Substitutions in an antibody Fv against a YtkA-like domain-containing protein

The target is a YtkA-like domain-containing protein: MVAFGLVNMGLASDEWGTRVVPVDTRSGVPVELPEGAVVAVALTFRVEAAVDGLAFEETRRFDGGVVETTRTVLGGFRAGGPYEVRLPPERLPIGRASHGMYEVTGRFVDAVGHEHAREVHRFRIVPSEKWV

The starting Fv, numbered sequentially along each chain, is: VH: QVQLVQSGAEVKKPGASVKVSCKAFGYTFTRFAIHWVRQAPGQGLEWVGWINLRSGGTNYAQKFQGRVTMTRDTSISTAYMELSRLRSDDTAVYYCARQEPFIRALGIWGQGTMVTVSS VL: DIQMTQSPSSVSASVGDRVTIACRASESIDGYLNWYQQRPGKAPQLLIYAADNLESGVPSRFSGSGSGTDFTLTINSLQPEDFATYYCQQAYSYSSTFGGGTKLEIK

The predicted pose of the binder on its target:
């Protein structure tokens, strides 16, 4: 029985408005983020049974290498939803060396270490000037 | 809450210039590019250009090169489009539109400014 | 410049019909294709971005598809409020262009 159902995953930034942009485009066009943007992951999910200590673990790859790993405790949830959670915001790097395609693997894990879901998405960091 | 409010309708003679303003509300003005798009009566949408509001950098459609100037005043959160040497086929509604964060699309549009050029 | 060709230029349809509108680019634009709806006397409104992503608040009867040069907008079970003009726009180039529009009229 799947205890967890991801409804949406998106990117948002308070500095850039209230829009939540879904990360999973069927066209294959990655979300394009300007260098230096402050962005947060926005999650919408349901749980079919109560879960304790749910965490979201991210591995970010650039040029084939891991450039960042993070773990965010989301908390405990009763069966139901949809629940909406926004992860802590992050400032994206600035500079030509940071421009390009990133791949992120996100894992939803519980307090005992069981993985309930896994999502892979991509985004591109672009020069601020060319984001127009 | 988020909106773009444009200046009022203008009537101009051929050979004159017009400057349309677009004031932004409810967000940090300089973080988003502004595009200008026009629509002649009964016709389709025509892209005029964009301005990066942080840097002031611009890109204009070829047919307007040399006649259009896009500027901004960051102290009052206002973008401007000036079109010179007007002719009757410049008669159109002129829209400003904000490029949305993280995507290459125009999600917030001004109400439009009618510019009529007649002798 | 990348030219965008829409077809048909107009279509008459009844409430409940399924309507498909085509947009073709003169060269590949990958998936950088947007769709806008414009009701008479109003500013355009974004419907679909990046070929197939519905803007927030857009009904699920709207869908987009395509990549490269050929794109479609589909409206399933047409509603009275859907009678409007529809425009595609390529956002691949920094010098963007719109298609000529498709007017959807009630039969």
């Amino acid at each position: 029985m799947v205890a967890f159902g991801l409804v949406n995953m998106g990117l948002a930034s308070d500095e850039w408005g209230t829009r939540v942009v879904p990360v999973d485009t069927r066209s294959g066009v990655p979300v394009e983020l300007p260098e230096g943007a402050v962005v947060a992951v926005a999650l919408t999910f349901r749980v079919e049974a109560a879960v304790d200590g749910l965490a979201f673990e991210e591995t970010r790859r650039f040029d084939g290498g891991v450039v960042e790993t993070t773990r965010t405790v989301l908390g405990g949830f009763r069966a139901g939803g949809p629940y909406e959670v926004r992860l802590p915001p992050e400032r994206l790097p600035i500079g030509r060396a940071s421009h390009g395609m990133y791949e992120v693997t996100g894992r939803f894990v519980d307090a005992v270490g069981h993985e309930h879901a896994r999502e892979v998405h991509r985004f591109r960091i672009v020069p601020s000037e060319k984001w127009v | 809450q988020v909106q773009l409010v444009q200046s009022g309708a203008e009537v101009k003679k051929p050979g004159a210039s017009v400057k349309v303003s677009c004031k932004a509300f409810g967000y940090t003005f300089t973080r988003f590019a502004i595009h200008w798009v026009r629509q002649a009566p009964g016709q389709g949408l025509e892209w005029v250009g964009w301005i990066n509001l942080r840097s002031g950098g611009t890109n204009y459609a070829q047919k307007f090169q040399g006649r259009v100037t896009m500027t901004r005043d960051t102290s009052i959160s206002t973008a401007y489009m000036e079109l010179s040497r007007l002719r009757s086929d410049d008669t159109a509604v002129y829209y400003c539109a904000r490029q949305e964060p993280f995507i290459r699309a125009l999600g917030i549009w001004g109400q439009g400014t009618m510019v009529t050029v007649s002798s | 410049d990348i030219q965008m060709t829409q077809s048909p230029s107009s279509v008459s349809a009844s409430v409940g019909d399924r309507v498909t509108i085509a947009c073709r680019a003169s060269e590949s634009i990958d998936g950088y294709l947007n769709w806008y709806q414009q009701r008479p006397g109003k500013a355009p409104q974004l419907l679909i971005y990046a070929a197939d992503n519905l803007e927030s608040g857009v009904p699920s009867r709207f869908s987009g598809s395509g990549s490269g040069t050929d794109f479609t907008l589909t409206i399933n079970s047409l509603q009275p409020e859907d009678f409007a003009t529809y425009y595609c726009q390529q956002a691949y180039s920094y010098s963007s262009t719109f298609g000529g529009g498709t007017k959807l009229e009630i039969k």

The structures and binding effects described here may be plausible, but all are computed predictions and none is measured.

What happens when heavy E100F and light Y32N are made together? In the starting design, heavy E100 in CDR-H3 forms a salt bridge with target R19. Light Y32 in CDR-L1 lies against target V29 and E32 and hydrogen-bonds to the latter.

Result: Predicted binding is weaker, and the start remains the working design. The variant cannot be placed on the target with confidence. Losing a charge pair and an aromatic surface could each matter, but their effects cannot be separated here.

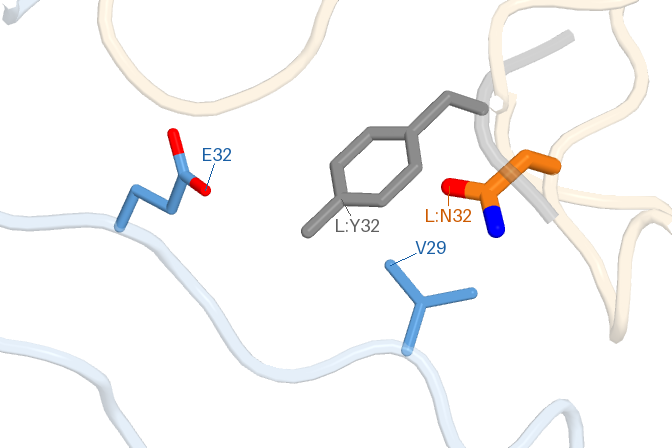
Light Y32N is shown near target V29 and E32, with the old side chain gray, the new one orange and the target's residues blue. The close-ups each come from a single predicted structure, whose polar contacts are dashed; the discussion ignores those that don't recur across predictions.

What does heavy R98I do? Heavy R98 sits at the base of CDR-H3 and has no consistent contact with the target in the starting design.

Result: The modelled interface deteriorates, so the arginine stays. No reliable binding arrangement emerges, and the contacts do not explain the loss. Arginine at this position often supports the shape of CDR-H3, a role isoleucine may be unable to fill.

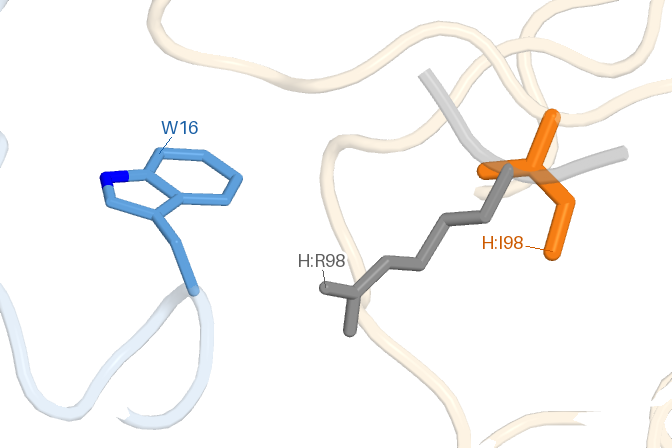
Heavy R98I is shown with target W16.

How does heavy Q99R fare? This CDR-H3 glutamine rests against V132, the last residue of the target sequence.

Result: Predicted binding is stronger, and this variant becomes the working design. Heavy R99 still touches target V132, reaches W131 and forms a salt bridge with target E32. Nearby, heavy F32 meets target W131, while heavy H35 and N52 hydrogen-bond to the target backbone at V132 and S128, respectively. Heavy F102 loses contact with target S13, P34 and W131. Arginine probably suits the site because its long stem can lie along nonpolar side chains while its charged tip reaches polar partners.

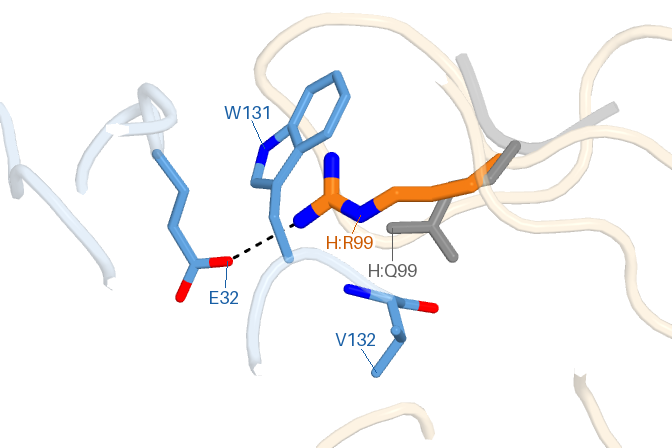
Heavy Q99R is shown with target E32, W131 and V132.

What follows from heavy R99W? It puts a broad aromatic ring in place of the arginine that pairs with target E32 and touches W131 and V132.

Result: The modelled interface deteriorates sharply, and heavy R99 is kept. The tryptophan variant has no dependable placement on the target. Its rigid, uncharged ring probably cannot reproduce arginine's flexible reach or polar interactions.

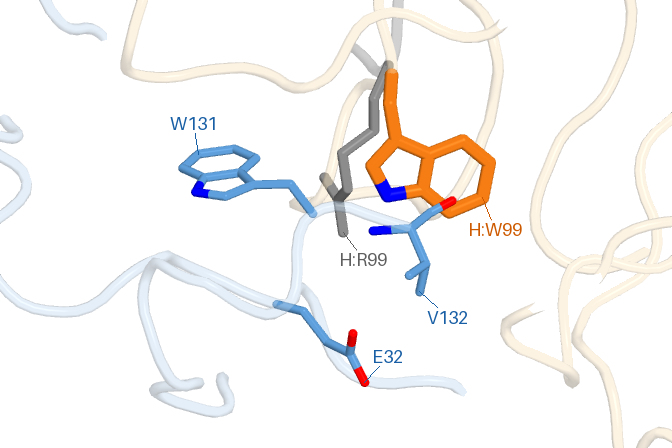
Heavy R99W is shown with target E32, W131 and V132.

What comes of pairing light Y32F with light Y49E? In the working design, light Y32 leans on target V29, while the framework residue light Y49 only grazes target V21 and P22.

Result: Predicted binding is about the same, and neither substitution is carried forward. Light F32 keeps the V29 contact, suggesting that the hydroxyl is dispensable here. Light E49 forms a salt bridge with target R19, while light D52 loses contact with target S27. The new bridge may add little because R19 already has acidic partners in the starting design.

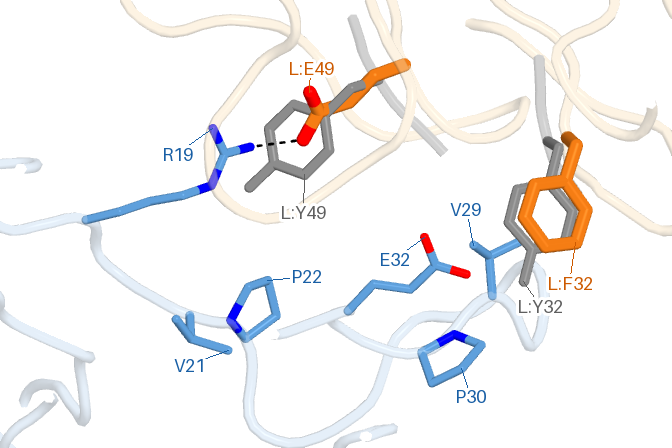
Light Y32F and Y49E are shown with target R19, V21, P22, V29, P30 and E32.

How does the interface respond to heavy R54Y? This CDR-H2 arginine makes a hydrogen bond to target S128.

Result: The modelled interface improves, and heavy Y54 joins R99 in the working design. The tyrosine lies against target S128 in place of the hydrogen bond. Heavy N52 gains contact with target V132 and the backbone of heavy P101 hydrogen-bonds to target W131, although heavy R31 loses its packing against target E15. A flat, neutral ring may fit this helical stretch better than a flexible cation does, especially with target K130 close in sequence.

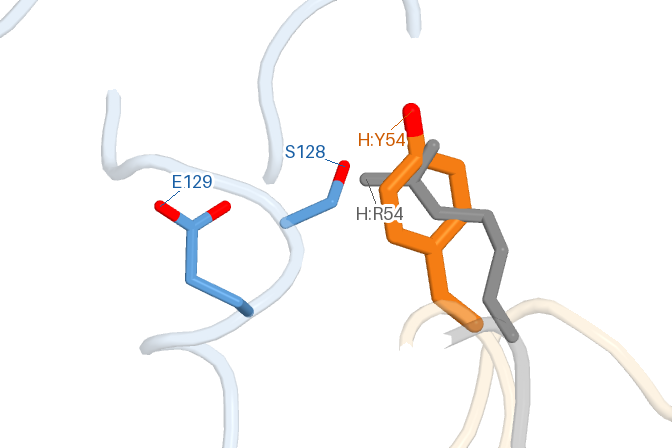
Heavy R54Y is shown with target S128 and E129.

What is the effect of heavy R31H? At this stage, heavy R31 in CDR-H1 forms a salt bridge with target E15, touches P34 and hydrogen-bonds to the target backbone at E35 and G36.

Result: The variant has weaker predicted binding and is set aside. Heavy H31 instead contacts target W16 and makes a backbone hydrogen bond to W131. Heavy T28 loses its hold on target E15, and heavy F32 leaves target W131. New contacts from heavy P101 and F102 around target T18 and S13 evidently do not compensate. Histidine, shorter and mostly neutral, probably cannot link the acid and the backbone groups as arginine does.

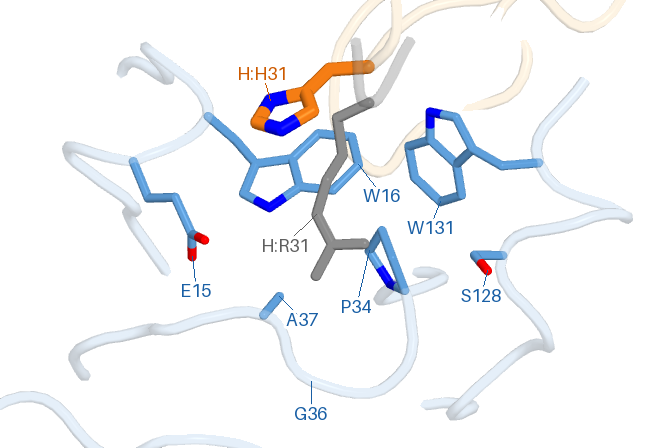
Heavy R31H is shown with target residues including E15, W16, P34, G36 and W131.

What if light Y32R is combined with light A51V? Light Y32 sits against target V29, and light A51 in CDR-L2 just brushes target S27.

Result: Predicted binding is much weaker, leaving the working design unchanged. No trustworthy picture of the complex emerges. A charged arginine may be a poor neighbor for target V29, or the branched valine may crowd CDR-L2, but neither substitution can be blamed individually.

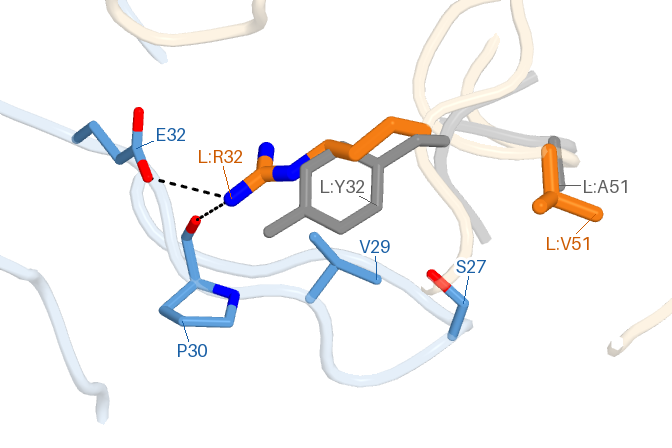
Light Y32R and A51V are shown with target S27, V29, P30 and E32.

How does heavy R99H compare with the working design? The arginine being replaced pairs with target E32 and lies along W131 and V132.

Result: The modelled interface deteriorates greatly, so arginine is retained. The histidine variant settles into no convincing position on the target. Glutamine, tryptophan and histidine all fall short of arginine here, which suggests that the site favors length and positive charge together.

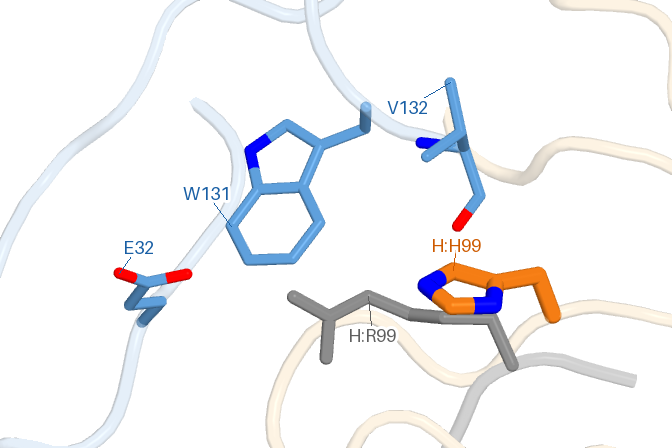
Heavy R99H is shown with target E32, W131 and V132.

What does light N53D change? This CDR-L2 asparagine touches target T25 and R26 and hydrogen-bonds to the R26 backbone.

Result: Predicted binding is essentially unchanged, and the working design keeps asparagine. Aspartate has nearly the same shape and makes the same contacts. It forms no salt bridge with target R26, which may be why the added charge brings no benefit.

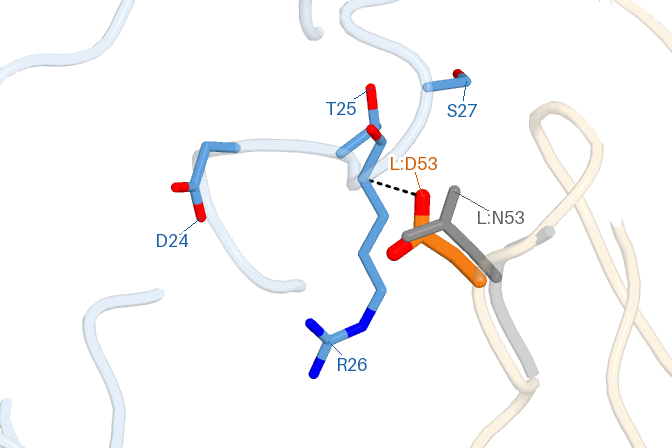
Light N53D is shown with target D24, T25, R26 and S27.

What happens with heavy F102T and light Y94E together? Heavy F102 in CDR-H3 contacts target V21, V31 and L33, and its backbone hydrogen-bonds to that of target E32. Light Y94 in CDR-L3 rests on target K130 and V132.

Result: The pair gives stronger predicted binding, and both substitutions enter the working design. Heavy T102 preserves those contacts and the backbone bond, while light E94 has no persistent partner in this model. Heavy P101 gains contact with target V21 and loses its hydrogen bond to W131. Pairing with the target strand apparently needs no large ring, but the gain cannot be assigned to either substitution alone.

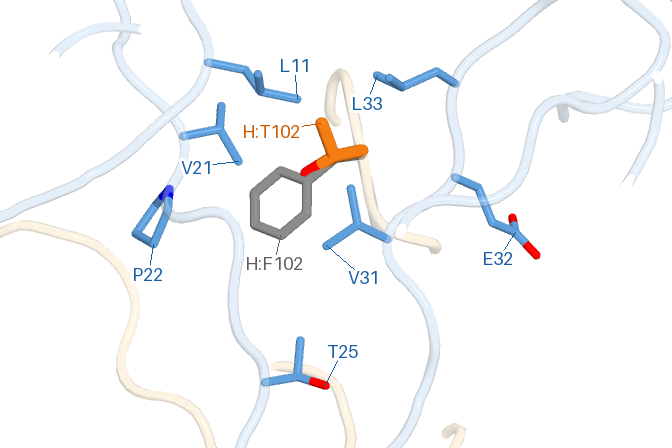
Heavy F102T is shown with target residues including V21, V31, E32 and L33.

What does adding a hydroxyl through heavy F32Y do? This CDR-H1 phenylalanine lies against target E15, W16 and W131.

Result: The modelled interface improves, and the substitution is carried forward. Heavy Y32 now concentrates on target E15, touching it and forming a hydrogen bond. Heavy Y27 shifts from target W16 to E15, and heavy T28 trades its earlier E15 contacts for new hydrogen bonds to that residue. The hydroxyl probably helps organize a polar network around the glutamate.

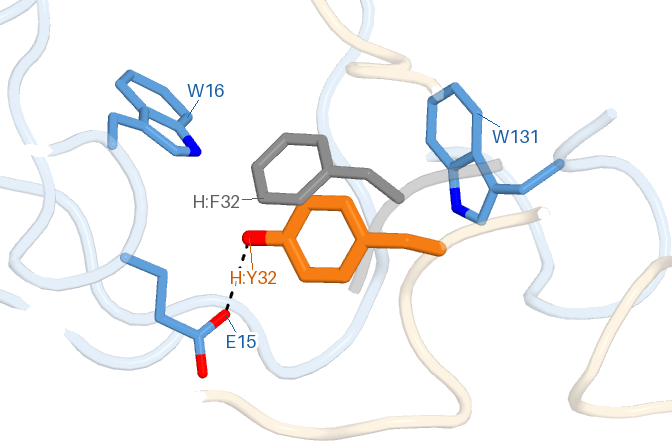
Heavy F32Y is shown with target E15, W16 and W131.

How does heavy A33P fare at the neighboring position? The small alanine side chain touches target V132.

Result: Predicted binding is far weaker, and alanine stays. The proline contacts target W131 and V132. Heavy Y32 also reaches W131, heavy R31 bonds to the target E35 backbone, and heavy R99 regains a salt bridge with target E32 that had lapsed in the working design. However, heavy Y27 and T28 lose their contacts with target E15. Proline restricts the backbone and lacks an amide hydrogen, so it may distort CDR-H1 at a cost the added contacts cannot repay.

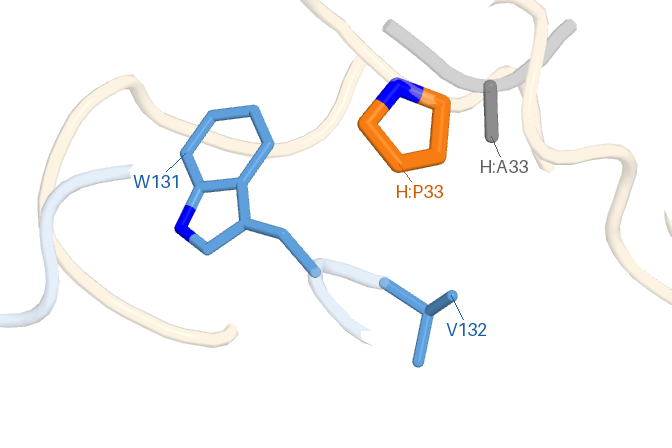
Heavy A33P is shown with target W131 and V132.

What is the effect of heavy W50P? This tryptophan at the start of CDR-H2 sits against target V132.

Result: The modelled interface deteriorates, and the tryptophan is kept. Proline still touches V132, but light Y49 and N53 lose their contacts with target T25. Light E94 also loses a contact with target V132 that it has acquired in the working design. Removing a large ring near the junction of the heavy and light chains may alter how the light chain meets the target.

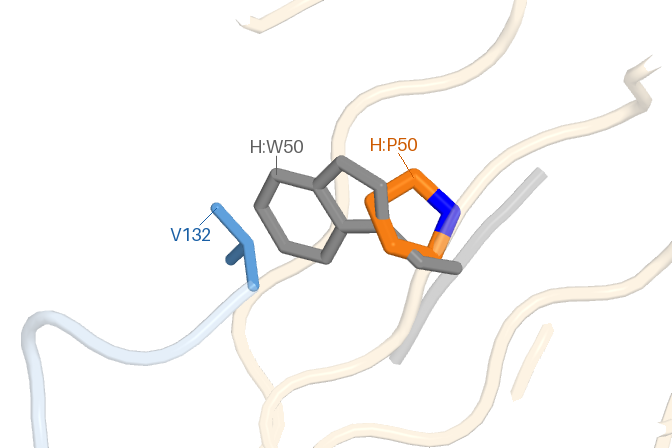
Heavy W50P is shown with target V132.

The best design overall carries heavy F32Y, R54Y, Q99R and F102T together with light Y94E. Its predicted binding is far stronger than that of the start, and its interface is modelled with confidence.

Its sequence is: VH: QVQLVQSGAEVKKPGASVKVSCKAFGYTFTRYAIHWVRQAPGQGLEWVGWINLYSGGTNYAQKFQGRVTMTRDTSISTAYMELSRLRSDDTAVYYCARREPTIRALGIWGQGTMVTVSS VL: DIQMTQSPSSVSASVGDRVTIACRASESIDGYLNWYQQRPGKAPQLLIYAADNLESGVPSRFSGSGSGTDFTLTINSLQPEDFATYYCQQAYSESSTFGGGTKLEIK

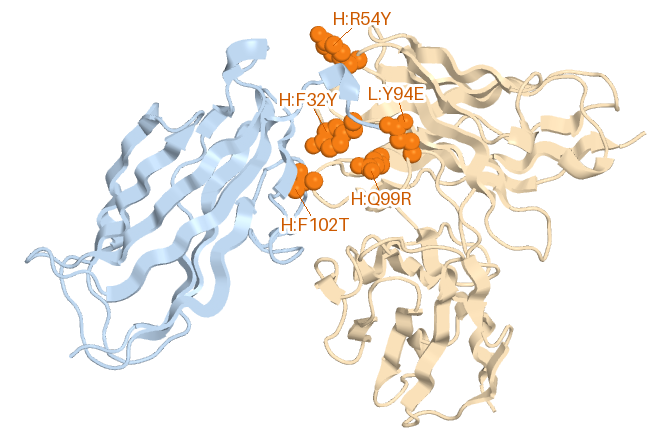
The whole final complex is shown with the target pale blue, the binder pale orange and the side chains that differ from the start as orange spheres.

What does this target want from a binder? Around target E15, the predictions favor a CDR-H1 rich in hydrogen-bond donors, with arginine at heavy 31 and tyrosine at heavy 32, supported by heavy T28. Along target S128 to V132, they favor tyrosine at heavy 54, tryptophan at heavy 50, a small alanine at heavy 33 and a long, positive arginine at heavy 99. In the final model, that arginine touches V132 and hydrogen-bonds to its backbone, while heavy R104 supplies the salt bridge to target E32.

Elsewhere in that model, heavy E100 and light E55 offer acids to target R19, and a compact threonine at heavy 102 is enough to meet the target strand at E32 and L33. An aromatic ring at light 32 looks safest, although that position changes only in paired substitutions. Extra acids at light 49 or 53 bring no clear predicted gain in the variants tried. The predictions disfavor proline at heavy 33 or 50, histidine at heavy 31, tryptophan or histidine at heavy 99, and isoleucine in place of heavy R98, which reaches the target E15 backbone in the final model.